A lone tryptophan, set in a strand among smaller hydrophobic residues, was the most distinctive feature of this site on the small subunit of bacterial nitrite reductase [NAD(P)H]. The site also took in an arginine and an aspartate in a helix, along with several loop residues.

Target sequence: MSQDWQALCLRRDLVAHSGVVAWLDGQQIALFYLPEDEAVYAVGNRDPRSGANVIGRGILGRMAGELVVASPLYKQHFRLRDGSCVEQPAEHLPAWPARLNGETVEVCFTA

Starting nanobody: QLQLQESGPGLVKPSETLSLTCTVSGGSVNSEETYNGWIRQPPGKGLEWIGHIYDTGSTNYNPSLENRVTISVDTSKNQFSLKLSSVTAADTAVYYCARVEFIISLKSARRYRGQGTLVTVSS

In silico complex, binder last:
């Protein structure tokens, strides 16, 4: 437990199989929730190509077995595990560990 | 301006109960959509979450400690407390009270932490 987990929002703020946007320290974080796995993924909400805060409105999918989100504007796919872009290696979302702890959604910024 | 202040003994004997209180000022301990709780940092180690109590009275404890931990609220004194039973030297740490206020309409949270108090478990 050497990492610092911070409360971000409540479990009931999440929408199954969809993105929601939460705020931490002035930063927009897109959260994606897969309840069947008790899994939450946190990535930056800013599309690096356009600068628009739209990633949380992206559609989840799988590519080569990996969970991805499609940008609403340019249809590029970002891996939720690490934020890497499938189509454009130079494009990247920040990604953070995220978890459910009781009723709380937490993220870790020390990774 | 909400603030948290820990109070309690700095020295506790092994096998006894560590008891700390956190006084909330500038706000209510039992505000809606909040939780209050405790974290600790043993010397030279990272932060360890102990547990928290939601405004509903529901508690959530670190599984490694849950058999020894009680967190409670006293609304008449605007305080919340920690009791950690059967302490050993491994429980020596700086203890912080902590509070989170969730802003449901914005999907965000305000986070508060006290300045911390050292509790030493020693004969």
């Amino acid at each position: 437990m050497s990492q610092d987990w911070q409360a971000l929002c409540l479990r009931r703020d999440l929408v199954a199989h969809s993105g929601v946007v939460a705020w931490l320290d002035g930063q927009q974080i897109a959260l994606f929730y897969l309840p069947e796995d008790e899994a939450v993924y946190a990535v930056g909400n800013r599309d690096p190509r356009s600068g628009a805060n739209v990633i949380g409105r992206g559609i989840l999918g799988r590519m080569a077995g990996e969970l991805v989100v499609a940008s609403p504007l340019y249809k590029q796919h970002f891996r939720l595990r690490d934020g890497s872009c499938v189509e454009q290696p130079a494009e990247h979302l920040p990604a953070w560990p995220a978890r459910l702890n009781g009723e709380t959604v937490e993220v870790c910024f020390t990774a | 301006q909400l603030q948290l202040q820990e109070s309690g003994p700095g020295l506790v004997k092994p096998s006894e109960t560590l008891s700390l209180t956190c006084t909330v000022s500038g706000g209510s301990v039992n505000s809606e959509e909040t939780y209050n709780g405790w974290i600790r940092q043993p010397p030279g180690k990272g932060l360890e979450w102990i547990g928290h109590i939601y405004d509903t009275g529901s508690t959530n404890y670190n599984p490694s400690l849950e058999n020894r931990v009680t967190i409670s609220v006293d609304t008449s004194k605007n305080q919340f407390s920690l009791k950690l039973s059967s302490v050993t030297a491994a429980d020596t740490a700086v203890y912080y009270c902590a509070r989170v206020e969730f802003i449901i309409s914005l999907k965000s949270a305000r986070r508060y932490r006290g300045q911390g108090t050292l509790v030493t478990v020693s004969s």

Every structure here was predicted, and every statement about binding was inferred from those predictions, with nothing measured. Each step made substitutions in the baseline, meaning the best design so far. Residues are numbered sequentially along each chain, not by an antibody scheme.

## Step 1: Y54G and R111P

Y54G in the binder's CDR2 was paired with R111P in CDR3. The starting design could not be placed reliably on the target, so neither old residue had known contacts. Predicted binding was weaker. The variant's placement was also uncertain, leaving no structural explanation.

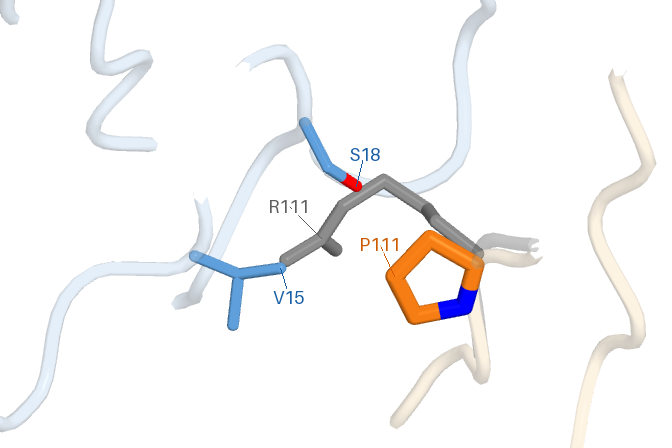
R111P near target Val15 and Ser18, with the old binder laid onto the new pose, the old side chain gray, the new one orange and target residues blue. Only one of the repeated predictions is pictured each time, with dashes for its possible hydrogen bonds; some don't hold up in repeat predictions, and the text doesn't count them.

## Step 2: R111T

R111T alone put a short, neutral side chain in place of binder Arg111, whose partners were still unknown. The substitution was computed to be unfavorable. Arginine's length or charge may have mattered, but no dependable pose showed how.

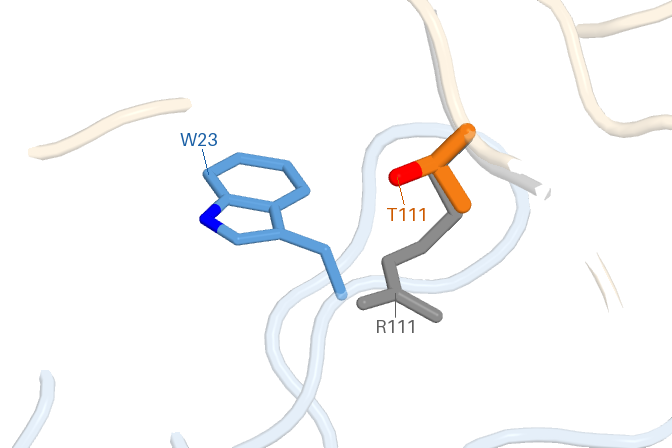
R111T near target Trp23, with the old binder laid onto the new pose.

## Step 3: L106M and K107R

L106M and K107R changed adjacent CDR3 residues with no established contacts. The predicted gain was large, and the pair entered the baseline.

A well-defined pose appeared. Binder Arg107 lay against target Asp13, Val20, Val21 and Ala22, hydrogen-bonded to the Val21 backbone, and paired its own backbone with that of target Trp23. Binder Met106 only grazed Trp23. The contacts suggested that arginine contributed more, although neither substitution was tested alone.

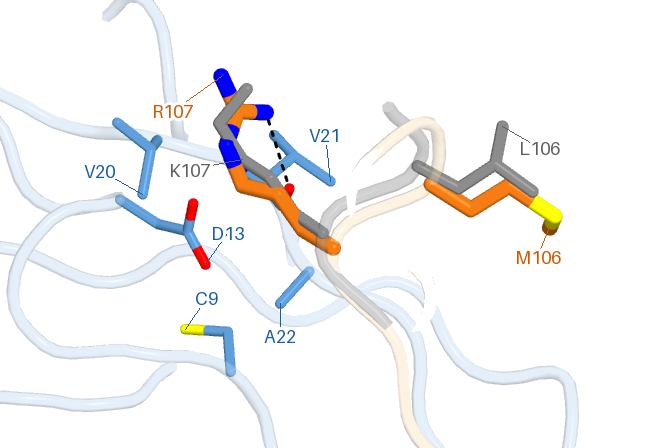
K107R and L106M with target Cys9, Asp13, Val20, Val21 and Ala22.

## Step 4: F102M and R107L

F102M replaced a binder ring that rested on target Ala7, Cys9, Leu10 and Thr104, while R107L removed the arginine spanning target Asp13 and Val20 to Ala22. The variant was predicted to bind far more weakly and had no reliable pose. Disturbing two broadly packed residues at once was probably too much.

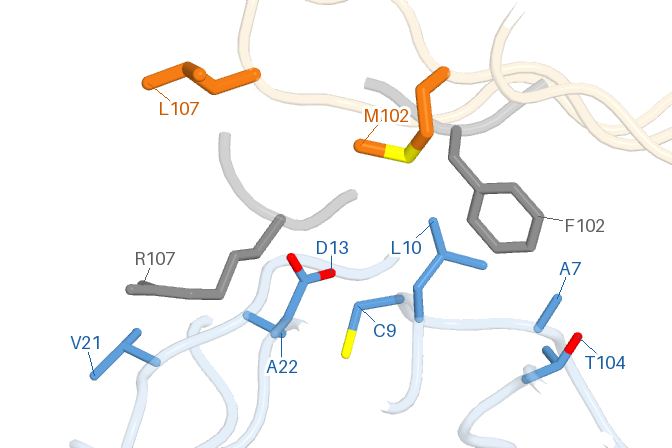
R107L and F102M laid onto the earlier pose, near target Ala7, Cys9, Leu10, Asp13, Val21, Ala22 and Thr104.

## Step 5: R107F

R107F put an aromatic ring where binder Arg107 met target Asp13 and the Val20 to Trp23 strand. Predicted binding was about the same, and the baseline kept arginine.

Binder Phe107 packed against target Cys9, Asp13, Val20 and Ala22 without the old hydrogen bonds. Binder Tyr54 reached target Leu10 and binder Asp55 formed a salt bridge with target Arg12, but binder Glu33 approached the like-charged target Asp13, and binder Tyr35, Trp49 and Val100 lost packing. These changes may have cancelled out.

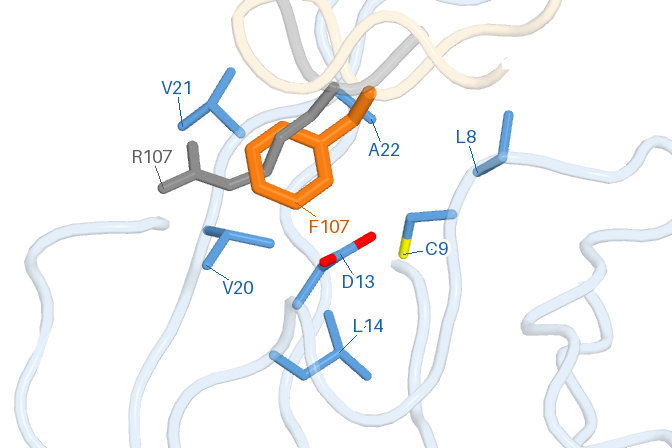
R107F among target Cys9, Asp13, Val20, Ala22 and their neighbours.

## Step 6: Y35L, M106G and R111Y

Y35L, M106G and R111Y came together. Binder Tyr35 had leaned on target Thr104, and binder Met106 had brushed target Trp23. Binder Arg111 had made a hydrogen bond to target Gln6 and a salt bridge to target Asp25. A large predicted loss followed, with no trustworthy pose. Losing the arginine's polar links was one plausible cause among several.

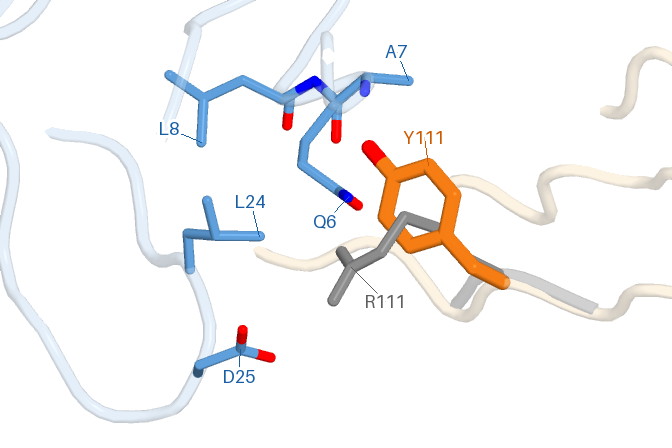
R111Y laid onto the earlier pose, beside target Gln6, Ala7, Leu8, Leu24 and Asp25.

## Step 7: M106I

M106I exchanged the binder methionine that skimmed target Trp23 for a branched side chain. This variant was predicted to bind more tightly and became the baseline. Binder Ile106 lightly touched target Val21, Ala22 and Trp23, while binder Ser108 lost its packing against Trp23. Such faint contacts explained little; isoleucine's preference for an extended backbone may have steadied the strand pairing next door.

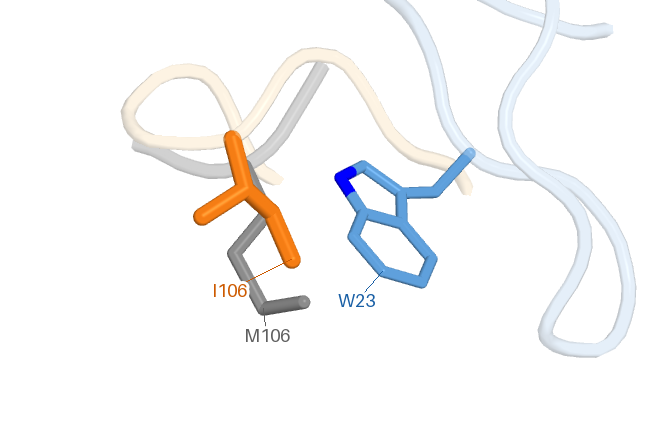
M106I beside target Trp23.

## Step 8: Y54F and S58F

Y54F and S58F both altered CDR2. Binder Tyr54 had packed against target Glu103 and hydrogen-bonded to its backbone, as well as to the backbone and side chain of target Thr104. Binder Ser58 had no consistent partner. The pair was computed to be strongly unfavorable, and the pose became uncertain. The missing tyrosine hydroxyl was a likely cause, though added bulk at binder position 58 could have contributed.

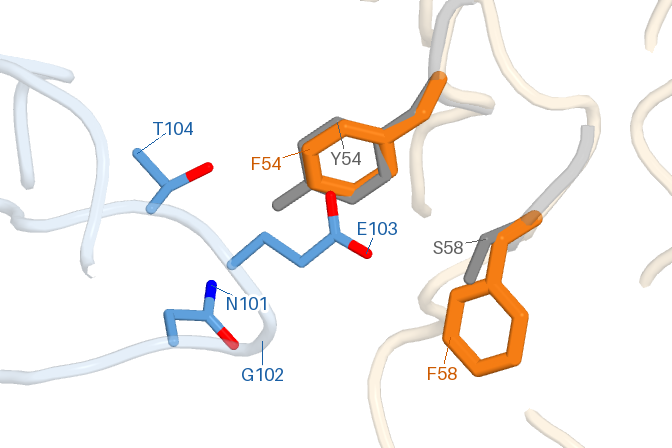
Y54F and S58F laid onto the earlier pose, near target Asn101, Gly102, Glu103 and Thr104.

## Step 9: Y54F and R111V

Y54F again removed the hydroxyl facing target Glu103 and Thr104, and R111V removed the binder's link to target Gln6 and Asp25. Predicted binding was much weaker, with no settled placement. Neither new side chain could form hydrogen bonds, so two polar attachments were probably lost together.

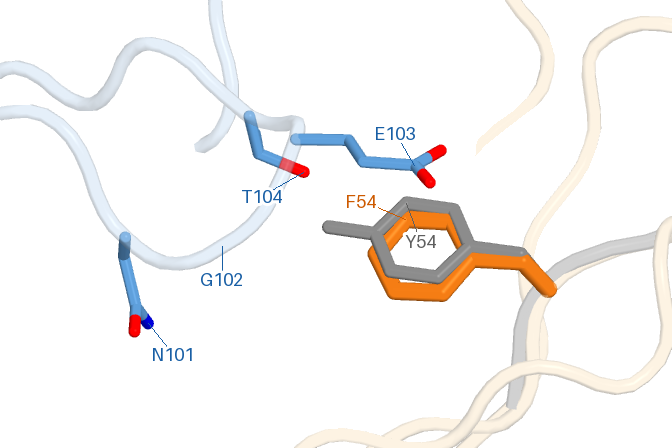
Y54F laid onto the earlier pose, facing target Asn101 to Thr104.

## Step 10: E33D, I103G and I104S

E33D shortened the CDR1 acid that formed a salt bridge with target Arg12. It came with I103G and I104S in CDR3, where binder Ile103 had no stable contact and binder Ile104 just reached target Leu10 and Asp13. The combination was predicted to be very harmful, and no credible pose remained. Glycine may have made the loop too flexible.

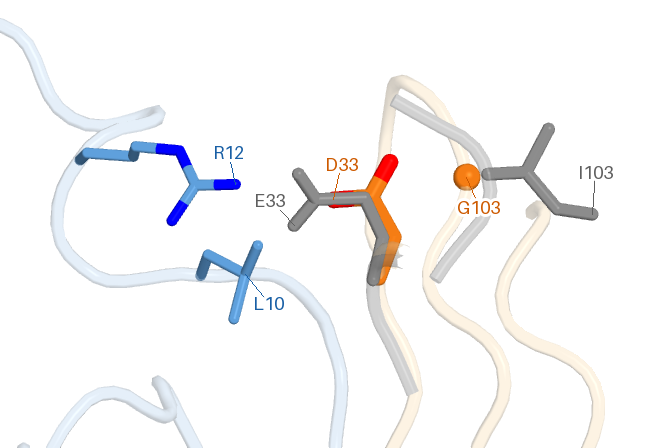
E33D and I103G laid onto the earlier pose, near target Leu10 and Arg12.

## Step 11: E33D and I106G

E33D, at the salt bridge to target Arg12, was next paired with I106G, which deleted the binder side chain grazing target Val21 to Trp23. The result was a predicted loss. Binder Asp33 kept the bridge and binder Gly106 still brushed target Trp23, so a looser backbone was a possible explanation.

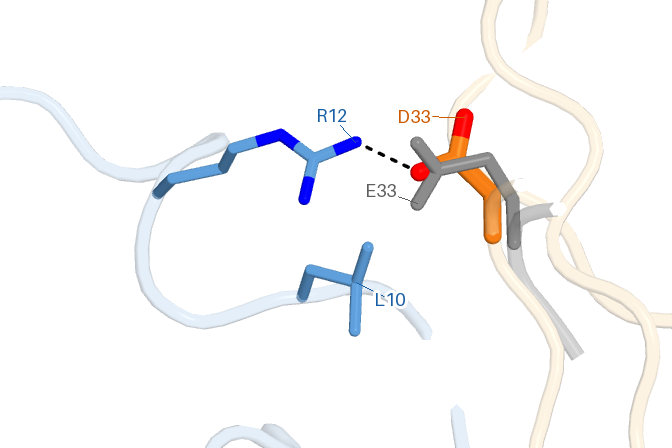
E33D with target Leu10 and Arg12.

## Step 12: E33G and R111I

E33G and R111I removed the binder charges paired with target Arg12 and Asp25, respectively. The design was predicted to bind much more weakly, and it adopted a different pose. Binder Gly33 had no lasting contact, while binder Ile111 lay against target Leu8 and Leu24 and paired backbones with target Trp23. The salt bridges had probably helped set the orientation.

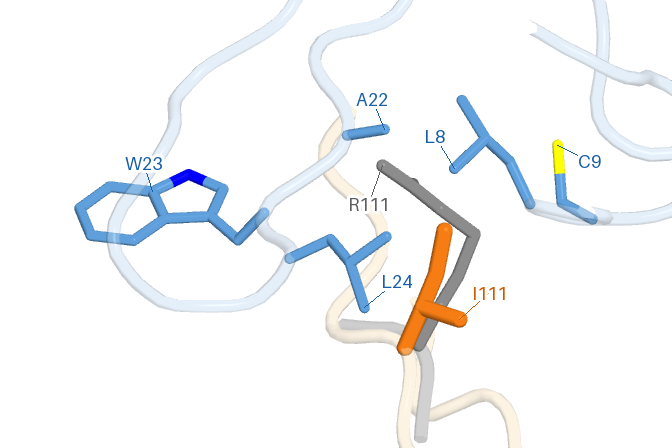
R111I near target Leu8, Trp23 and Leu24, with the old binder laid onto the new pose.

## Step 13: I106W

I106W placed a large ring where binder Ile106 lightly met target Val21, Ala22 and Trp23. It was computed to be unfavorable. Binder Trp106 made only glancing contact with target Trp23, although binder Ser108 regained its packing there. The extra bulk apparently found no pocket to fill.

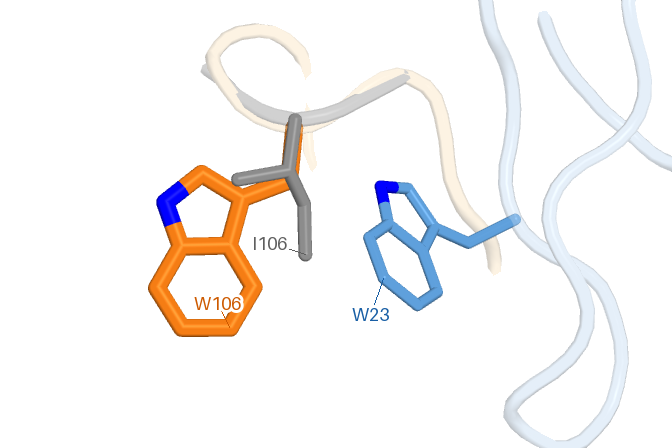
I106W beside target Trp23.

## Step 14: E33D, I103L and I104S

E33D, I103L and I104S revisited the binder acid paired with target Arg12, the isoleucine without a partner, and the isoleucine grazing target Leu10 and Asp13. Predicted binding was stronger, and all three were carried forward.

Binder Asp33 kept its salt bridge and packed against target Leu10, while binder Ser104 hydrogen-bonded to target Asp13. Binder Phe102 and Arg107 gained contacts with target Leu8 and Cys9, respectively. This variant differed from that of step 10 only in having leucine instead of glycine at binder position 103. That residue therefore mattered without steadily touching the target, probably by supporting the loop's shape.

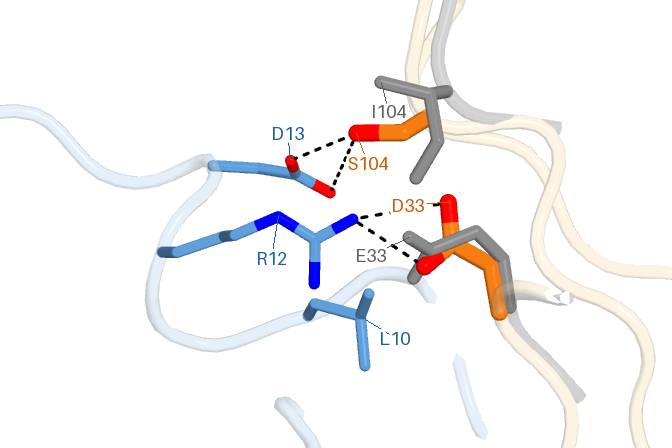
E33D and I104S with target Leu10, Arg12 and Asp13.

## Step 15: R111S

R111S shortened binder Arg111, which had bonded to target Gln6, Asp25 and the Ala7 backbone. This single substitution brought a large predicted loss. The pose shifted: binder Ser111 engaged target Leu8 and the Trp23 backbone, and binder Asp33 and Phe102 lost their newly gained packing. Serine presumably lacked the reach and charge to hold target Asp25.

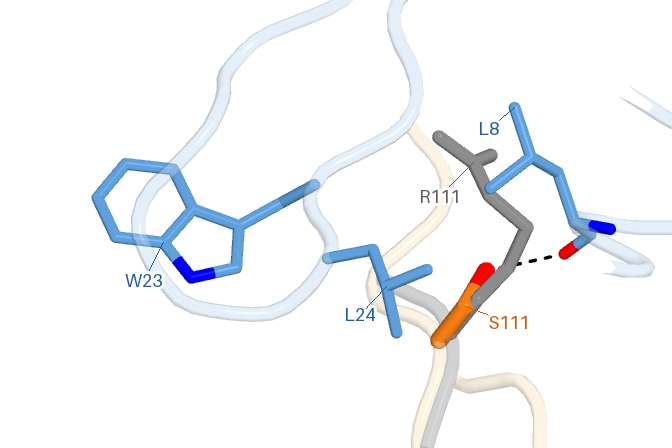
R111S near target Leu8, Trp23 and Leu24, with the old binder laid onto the new pose.

## Step 16: V100L and R107W

V100L enlarged the binder residue resting on target Ala7, and R107W replaced the arginine lying across target Cys9, Asp13 and Val20 to Ala22. Together they were predicted to be severely harmful, and the binder could no longer be placed with confidence. Since phenylalanine had been tolerated at binder position 107, crowding at either site seemed likelier than loss of charge.

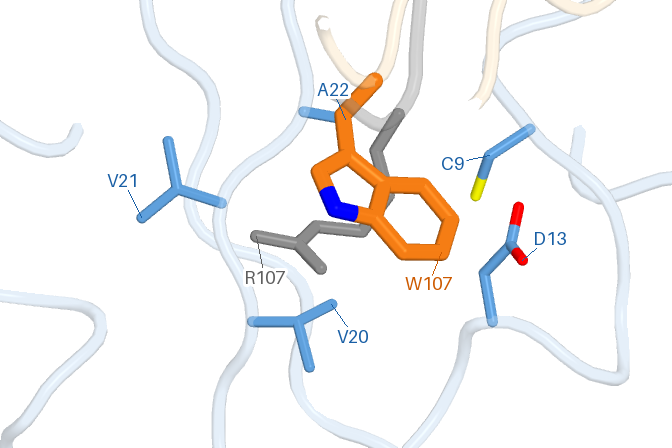
R107W laid onto the earlier pose, against target Cys9, Asp13, Val20, Val21 and Ala22.

## Step 17: Y54R and S108L

Y54R replaced the binder tyrosine bonded to target Glu103 and Thr104, while S108L enlarged a serine in faint contact with target Leu8 and Trp23. Predicted binding was far weaker, and the pose was unreliable. Arginine may have failed to reproduce the tyrosine's geometry, or leucine may have lacked room.

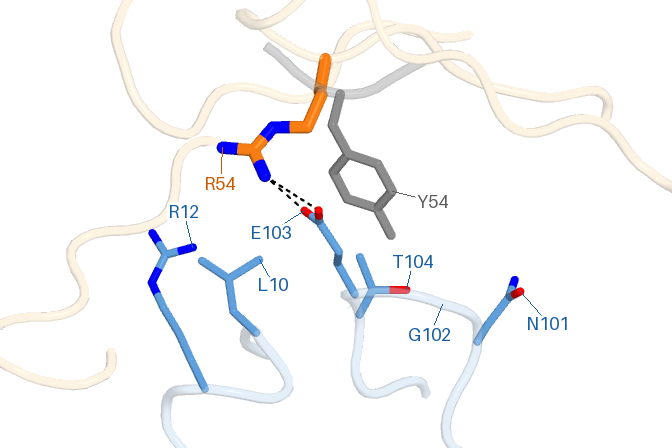
Y54R with target Leu10, Arg12 and Asn101 to Thr104.

## Step 18: E32R and Y35E

In CDR1, E32R reversed a charge with no regular target partner, and Y35E replaced the ring lying on target Thr104. The pair was predicted to be harmless but no improvement, so the baseline stood. Binder Glu35 hydrogen-bonded to target Thr104, and binder Tyr54 gained a bond to the target Asn101 backbone, perhaps offsetting the lost packing.

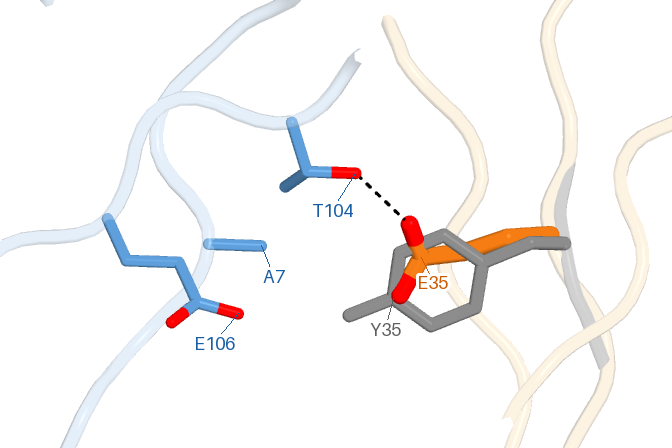
Y35E with target Ala7, Thr104 and Glu106.

## Step 19: E32R and S104R

E32R, at the same partnerless position, was joined by S104R, replacing the binder serine bonded to target Asp13. The pair was predicted to be helpful and was kept.

Binder Arg104 packed against target Leu10, Arg12 and Asp13 and formed a salt bridge with Asp13. This plausibly outweighed its closeness to the positive target Arg12 and the loss of binder Asp33's packing on target Leu10. Binder Arg32 made no stable contact, though an indirect contribution could not be excluded.

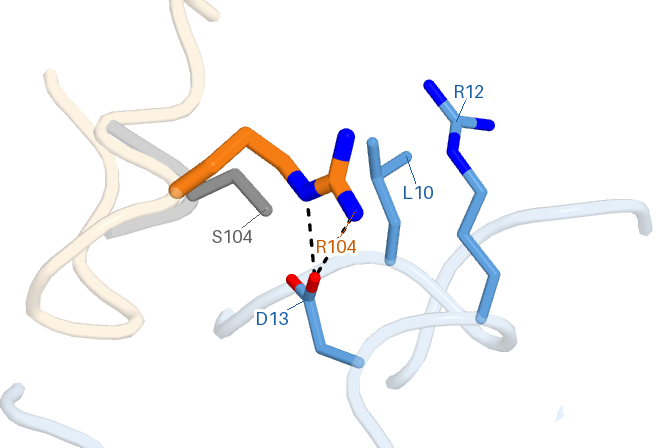
S104R with target Leu10, Arg12 and Asp13.

## What the target favored

Step 19 gave the best design overall, with predicted binding far stronger than at the start and a confidently modelled interface. Relative to the start, it carried E32R, E33D, I103L, I104R, L106I and K107R.

Final sequence: QLQLQESGPGLVKPSETLSLTCTVSGGSVNSRDTYNGWIRQPPGKGLEWIGHIYDTGSTNYNPSLENRVTISVDTSKNQFSLKLSSVTAADTAVYYCARVEFLRSIRSARRYRGQGTLVTVSS

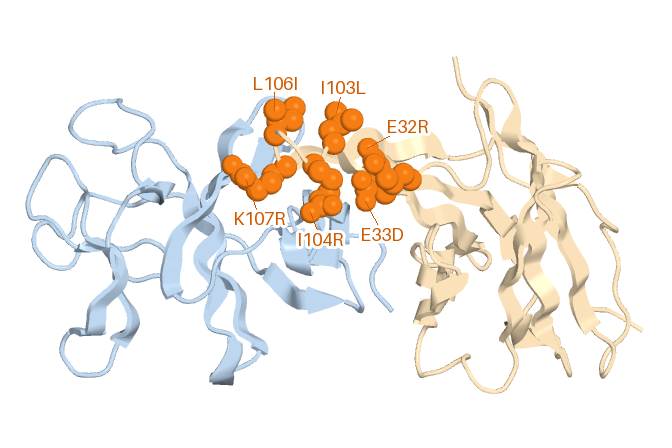
The whole final complex, with the target pale blue, the binder pale orange and side chains that differ from the start as orange spheres.

The predictions favored a packed CDR3 centre: binder Phe102 over target Ala7 to Leu10, binder Val100 on target Ala7, and arginine at binder position 107 along the target strand leading to Trp23, with phenylalanine a comparable alternative. Around it they favored complementary charges, with binder Arg111 facing target Asp25, binder Arg104 facing target Asp13, and an acid at binder position 33 facing target Arg12. Binder Tyr35, Trp49, Tyr54 and Asn60 covered target Asn101 to Thr104 through packing and hydrogen bonds.

Isoleucine was the best residue tried at binder position 106, and binder position 103 suited an aliphatic side chain. The predictions argued against glycine at 103, tryptophan at 106 and replacing Arg111. Less directly, since these came only in combinations, they also argued against glycine at binder position 33 or 106, replacing binder Tyr54 or Phe102, and enlarging binder positions 100 and 107 together.